Scientist: The target is the killer suppression protein HigA from Streptomycetaceae, possibly just one domain of it: MDVWYADRKLRKICESEKDLRRTYGAPLAGKVGQRLRALEAAETLEDMRPPALGRCHELTGDREGCLSLHLNANWRLIFSPTEFAEDEQGGLDWSSVTSVTIEGIEDYH

The starting binder is a nanobody of 119 residues: EVQLVESGGGVVQPGGSLRLSCAASGFTIKDLTMYWYRQAAGIERELIASIGFDGDTQYVDSVKGRFTISRDNSENTMYLQMNSLRAEDTGLYYCATTVWIRGRVTPVWGQGTLVTVSS

A model of the two together, with the target as the first chain:
Amino acid sequence: MDVWYADRKLRKICESEKDLRRTYGAPLAGKVGQRLRALEAAETLEDMRPPALGRCHELTGDREGCLSLHLNANWRLIFSPTEFAEDEQGGLDWSSVTSVTIEGIEDYH
Amino acid sequence: EVQLVESGGGVVQPGGSLRLSCAASGFTIKDLTMYWYRQAAGIERELIASIGFDGDTQYVDSVKGRFTISRDNSENTMYLQMNSLRAEDTGLYYCATTVWIRGRVTPVWGQGTLVTVSS
Repeated sequence: MDVWYADRKLRKICESEKDLRRTYGAPLAGKVGQRLRALEAAETLEDMRPPALGRCHELTGDREGCLSLHLNANWRLIFSPTEFAEDEQGGLDWSSVTSVTIEGIEDYH
Repeated sequence: EVQLVESGGGVVQPGGSLRLSCAASGFTIKDLTMYWYRQAAGIERELIASIGFDGDTQYVDSVKGRFTISRDNSENTMYLQMNSLRAEDTGLYYCATTVWIRGRVTPVWGQGTLVTVSS
């Protein structure tokens, strides 16, 4: 899929292995890189649906409209569909999503 | 405190034009992707336009060629120029973004500005 970034500084960090490692440490940076490559390689968001790596799922509450990819026990990659269609029930049609926007990397305690 | 405030809504005839503004305070928009949403009565809020920090724009098909999103980073403000307005464009128009505050992805929404297109 086409991968966009919500924030210029986030893009700079995510596009640099050195900056990822400096910001998050080597183990977490490796997971971030792996998830970003999986998103880039996917044709649509449907390819990210479990059992694909990362337990990809839609968020609710104050994060409604975003999705999460698991990085480790505490950390998540948060992203949203850049363009999408609704399904018959008014929910997200994952197979219609061909571009995503990376929103952030956050610690879920 | 971070805030978005929309202005420029009003009542307009079909075929008319309006320009909406979205002023940000408490944060700087120059490095952020910014969005316009609209909500008609009884319908979920829908994304209609976005503008990236590099100036790239995207639109839903229903507004392409009629609406233009723009930004003025020096004024910390985003705009939506709406031309050839139709009755179906009636609704609340919201600007939105996502900021990263204290390691948490934080959505920021304006309160909305009402656009009424009526004959």

How does it sit on the target?

Colleague: Its CDR1 lies along the start of the target chain, where binder Thr33 and Asp31 make backbone hydrogen bonds with target Ala6 and Arg8, respectively. In CDR2, Phe53 covers the stretch from target Tyr5 to Arg11, and Asp54 forms salt bridges with target Arg8 and Arg11. CDR3 reaches another patch, with Val105 against target Ile78, Glu103 and Gly104. Numbering is sequential along each chain and follows no antibody scheme. All the structures and binding effects described here are computed predictions, not measurements.

Scientist: Each candidate is compared with the best design so far, the template. What does D54N do in CDR2?

Colleague: Predicted affinity is about the same, so the template stays. The neutral Asn54 gives up the salt bridges to target Arg8 and Arg11 and only grazes Ala6 and Asp7. The pose shifts, and hydrogen bonds to target Arg8 and Glu103 disappear elsewhere. The contacts don't explain why these losses cost so little.

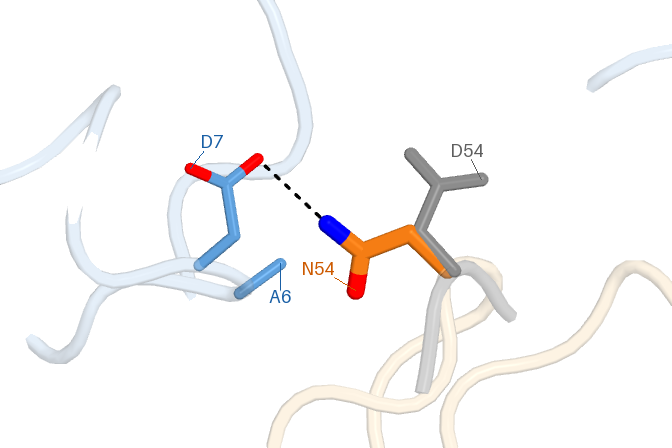
D54N near target Ala6 and Asp7, with the old binder laid onto the new pose, the old side chain gray, the new one orange and target residues blue. Throughout, dashed lines are the polar contacts of just the one model drawn; the discussion ignores those that don't recur across predictions.

Scientist: What about L32K in CDR1?

Colleague: It is predicted to strengthen binding and becomes the template. Leu32 rests against target Asp7, whereas Lys32 only brushes Ala6 and Asp7. A positive side chain probably suits this acidic loop position better, even without a salt bridge. Elsewhere, binder Trp100 gains contact with target Ile105 and Glu106, while binder Val105 loses its backbone hydrogen bond to target Arg63.

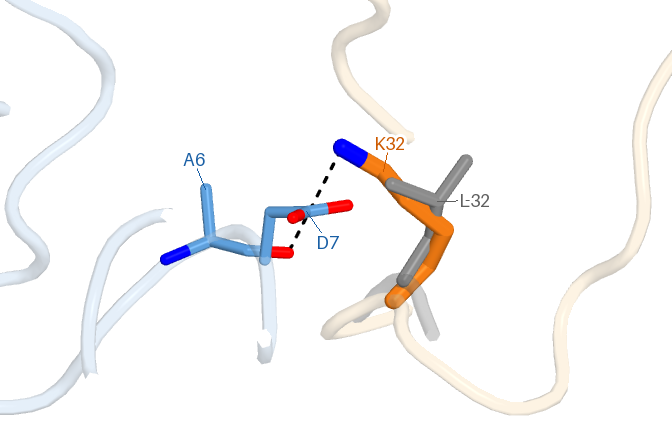
L32K beside target Ala6 and Asp7.

Scientist: How does S50D fare in CDR2?

Colleague: Predicted affinity falls sharply. Ser50 lightly touches target Trp4 and Thr82, and with aspartate the binder cannot be placed reliably. There may be too little room or water here for a carboxylate, though that is an inference.

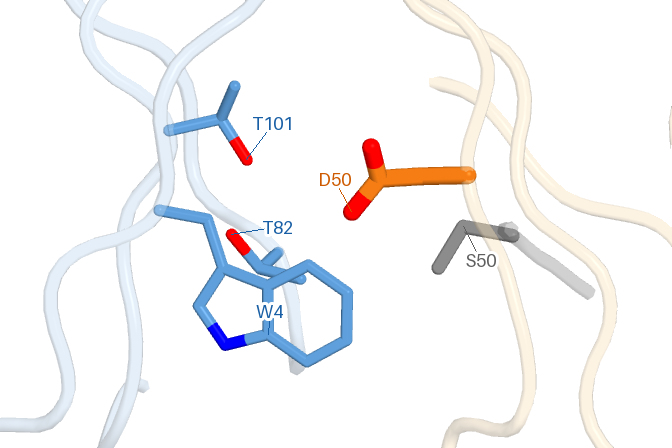
S50D with target Trp4, Thr82 and Thr101.

Scientist: And R104W in CDR3?

Colleague: That replacement is predicted to weaken binding. Arg104 forms a salt bridge with target Asp62, despite lying against the similarly charged Arg63. Tryptophan contacts target Arg63, Glu106 and Tyr108, and the backbone bond from binder Val105 to Arg63 returns. These gains apparently do not repay the lost charge pair.

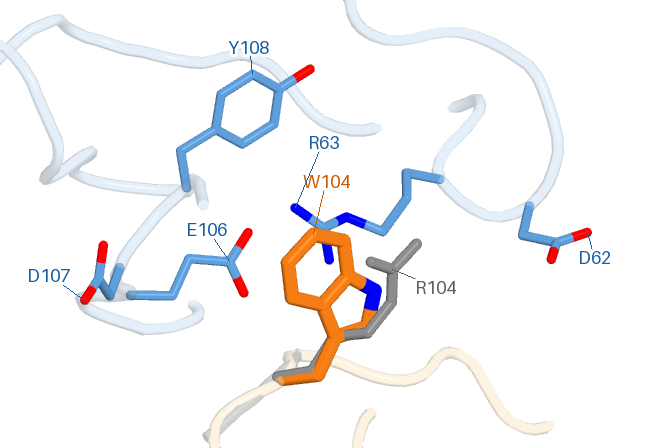
R104W among target Asp62, Arg63, Glu106 and Tyr108.

Scientist: F53Y adds a hydroxyl in CDR2. What follows?

Colleague: A large drop in predicted affinity. Tyr53 keeps most of the phenylalanine's contacts and adds a hydrogen bond to target Arg11, but no longer rests on target Tyr5. Binder Val105 also regains its bond to target Arg63. The hydroxyl may disturb the seating of the ring, although the contacts hardly account for so large a loss.

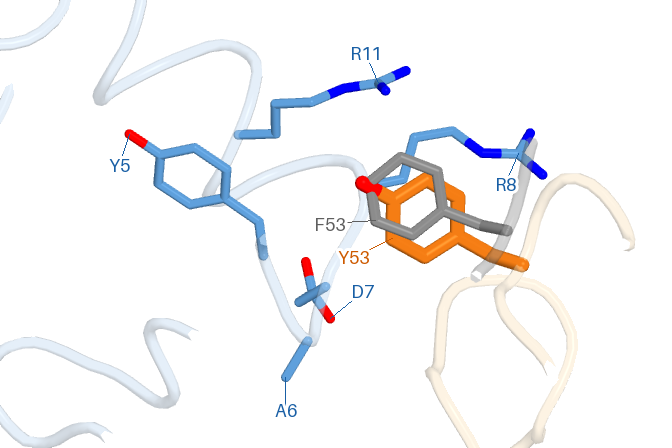
F53Y with target Tyr5, Ala6, Asp7, Arg8 and Arg11.

Scientist: What happens with G103E in CDR3?

Colleague: Binding is predicted to weaken. Both glycine and glutamate only skim target Glu106, but the pose moves. The loop may need glycine's backbone freedom, or the new acid may be repelled by Glu106. This candidate cannot separate the two.

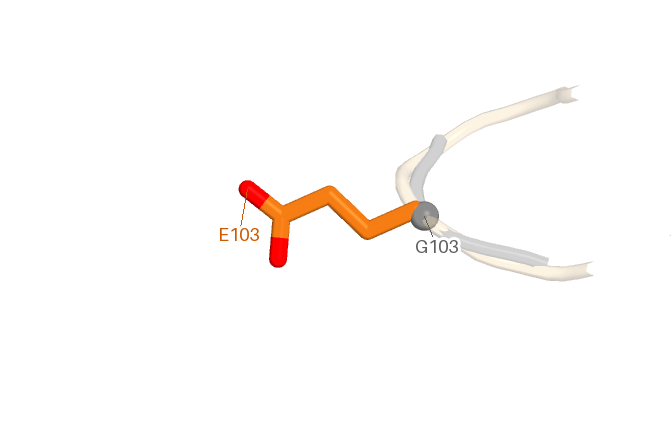
G103E, with no target residue close enough to be drawn.

Scientist: Back in CDR1, what does D31Q do?

Colleague: It is predicted to weaken binding greatly. Asp31 holds target Arg8, on a helix, through a salt bridge, close packing and a bond between their backbones. With glutamine, no dependable arrangement of the complex emerges. The longer, neutral side chain cannot form that salt bridge, which suggests that this acid matters much more than binder Asp54.

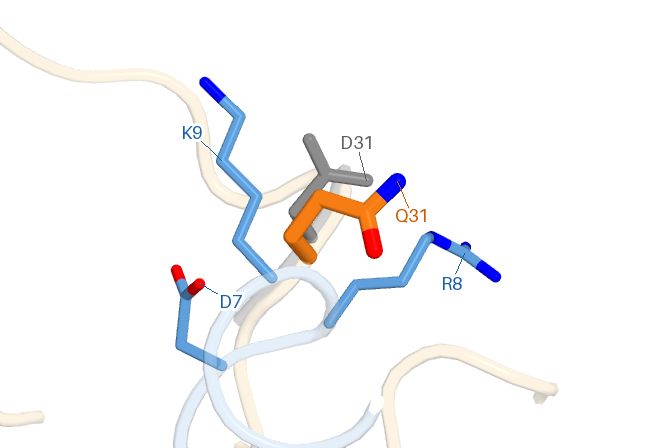
D31Q laid onto the earlier design's pose, near target Asp7, Arg8 and Lys9.

Scientist: How about T57V in CDR2?

Colleague: Predicted affinity falls. Thr57 has only a glancing contact with target Trp4, and valine has no lasting contact with the target, though the bond from binder Val105 to target Arg63 reappears. The two side chains are similar in shape, so the hydroxyl may help by facing water or supporting the loop.

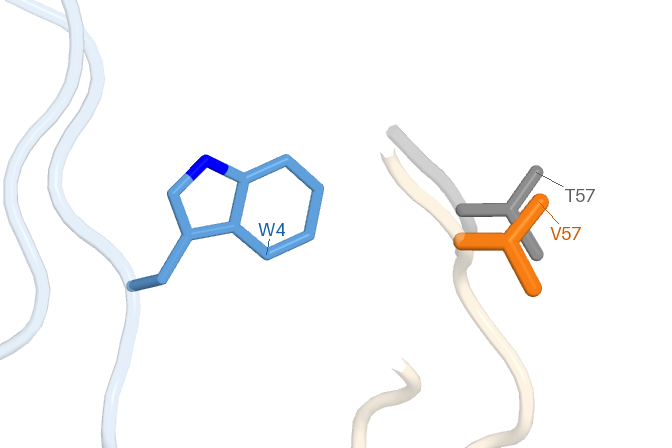
T57V near target Trp4.

Scientist: And its neighbour, D56V?

Colleague: This too lowers predicted affinity. Either side chain lies against target Trp4, so the hydrophobic one finds no new partner. Binder Val105 recovers its bond to target Arg63, and binder Asp54 loses its salt bridge to target Arg8. Since D54N sheds that bridge without a clear penalty, the cause remains uncertain.

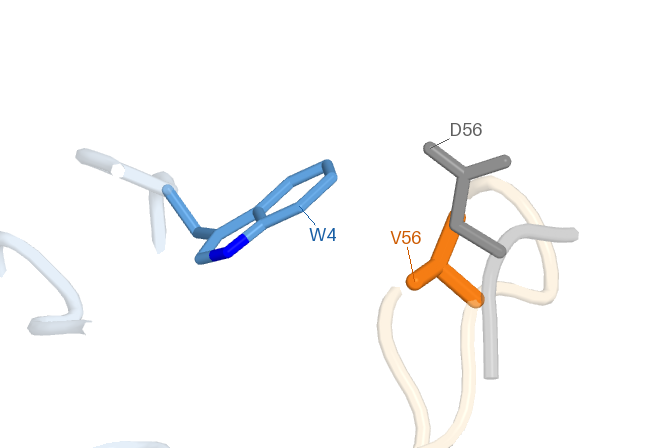
D56V beside target Trp4.

Scientist: What does K32Y do in CDR1?

Colleague: It is predicted to weaken binding, so the template keeps Lys32. Tyrosine leans on target Asp7, as leucine does, and likewise offers it no positive charge. Binder Trp100 gains contacts with target Leu10 and the Ile105 backbone, but binder Asp31, Leu47 and Asp56 lose their packing against target Arg8, Phe84 and Trp4, respectively. Both charge and bulk could contribute.

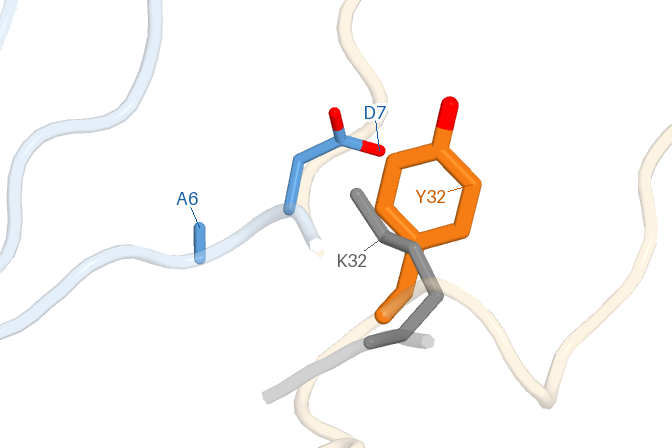
K32Y next to target Ala6 and Asp7.

Scientist: What is the effect of W100I in CDR3?

Colleague: Predicted binding is essentially unchanged, and Trp100 stays. The tryptophan spreads over target Gly104, Ile105 and Glu106, while isoleucine just reaches Glu103 and Gly104. The ring's broad contact with this strand seems to add little.

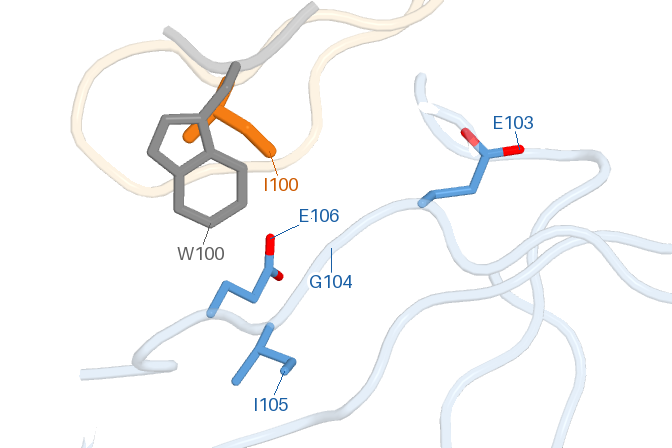
W100I along target Glu103, Gly104, Ile105 and Glu106.

Scientist: And Y35W in CDR1?

Colleague: Predicted affinity rises, and this candidate becomes the template, with Lys32 retained. Tyr35 is only loosely in touch with target Ser80, Thr101 and Glu103, whereas Trp35 settles against Thr101. The larger ring plausibly fills space over that strand. In CDR3, Val105 trades packing against target Gly104 for Glu106, and Trp100 loses its contact with target Ile105.

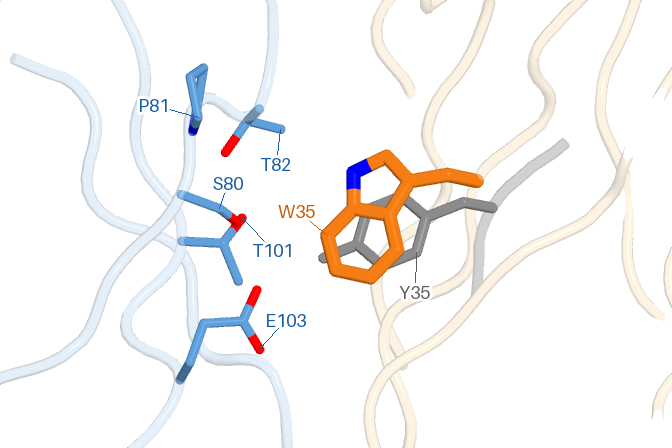
Y35W with target Ser80, Thr82, Thr101 and Glu103.

Scientist: How does K32E fare on that template?

Colleague: Predicted affinity falls steeply. Lys32 sits at the fringe of target Ala6 and Asp7, and the glutamate variant has no trustworthy docked position. Repulsion from Asp7 would fit the whole series at this position, with the positive residue favored, the neutral ones behind it and the negative one heavily penalized.

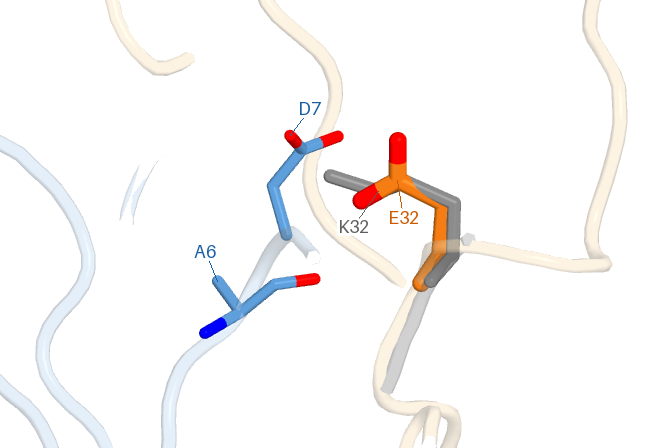
K32E laid onto the earlier design's pose, beside target Ala6 and Asp7.

Scientist: What about Q58K in CDR2?

Colleague: It is predicted to strengthen binding and joins Lys32 and Trp35 in the template. Gln58 lies against target Trp4 and hydrogen bonds to Ser99. Lysine gives up that bond but forms a salt bridge with target Asp2 and fits against Trp4, Thr82, Glu83 and Ser99. Its charged tip and long hydrocarbon stem probably both suit this patch of acids around an aromatic ring.

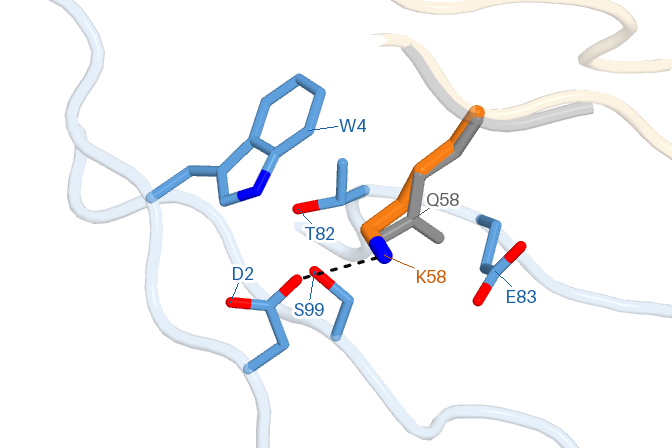
Q58K among target Asp2, Trp4, Thr82, Glu83 and Ser99.

Scientist: What does V105K do in CDR3?

Colleague: Binding is predicted to be far weaker. Val105 nestles against target Ile78, Glu103 and Glu106, with a backbone hydrogen bond to Glu106. With lysine, the binder's placement becomes too uncertain to describe. Despite the nearby acids, this spot appears to need a compact hydrophobic side chain.

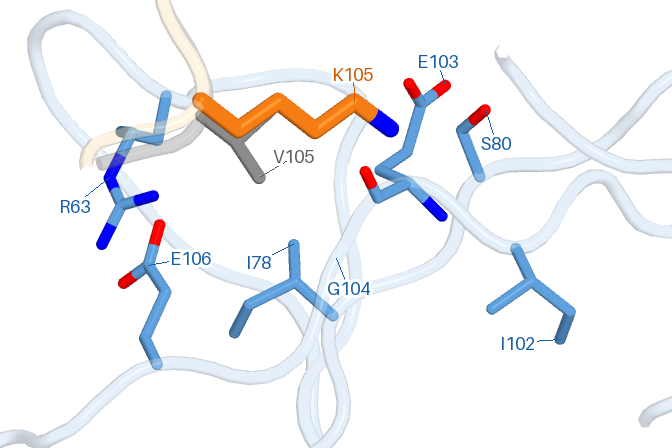
V105K laid onto the earlier design's pose, with target Arg63, Ile78, Glu103, Gly104 and Glu106.

Scientist: And G52N in CDR2?

Colleague: Predicted affinity holds about level, so the template keeps glycine. Gly52 scarcely meets target Trp4, while asparagine rests against it. There seems to be room for a side chain, but this polar one brings no clear benefit.

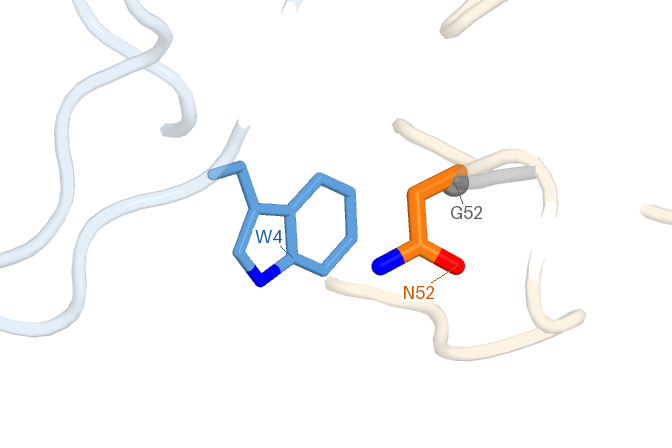
G52N beside target Trp4.

Scientist: Which design comes out best overall?

Colleague: The one carrying L32K+Y35W+Q58K, which is predicted to bind far more strongly than the start. In its confidently modelled interface, binder Lys32 hydrogen bonds to the backbone of target Ala6, and binder Ser50 to that of target Thr82.

Its sequence is: EVQLVESGGGVVQPGGSLRLSCAASGFTIKDKTMWWYRQAAGIERELIASIGFDGDTKYVDSVKGRFTISRDNSENTMYLQMNSLRAEDTGLYYCATTVWIRGRVTPVWGQGTLVTVSS

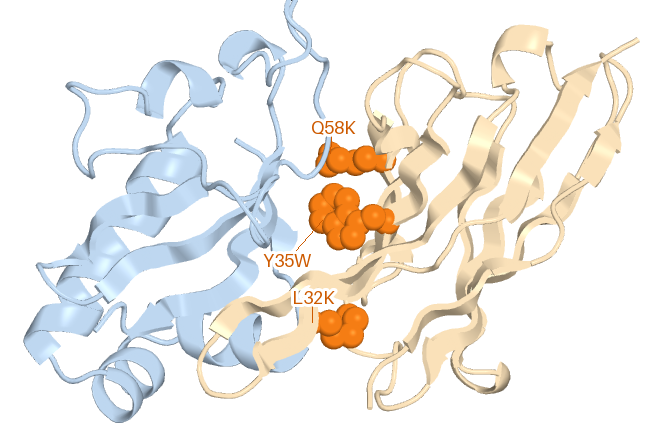
The whole final complex, with the target pale blue, the binder pale orange and the side chains of L32K+Y35W+Q58K as orange spheres.

Scientist: So what does this target want from a binder?

Colleague: The predictions favor a CDR1 that pairs its backbone with target Ala6 and Arg8, supported by well-placed charges. These are binder Asp31 for target Arg8, Lys32 near target Asp7, Lys58 for target Asp2 and Arg104 for target Asp62. For packing, they favor a large ring at binder position 35 over target Thr101, phenylalanine at 53 and a compact valine at 105 against target Ile78.

Binder positions 52, 54 and 100 tolerate the replacements tried. The predictions argue against acids at 32, 50 and 103, glutamine at 31, tyrosine at 32 or 53, valine in place of the polar residues at 56 and 57, tryptophan at 104 and lysine at 105.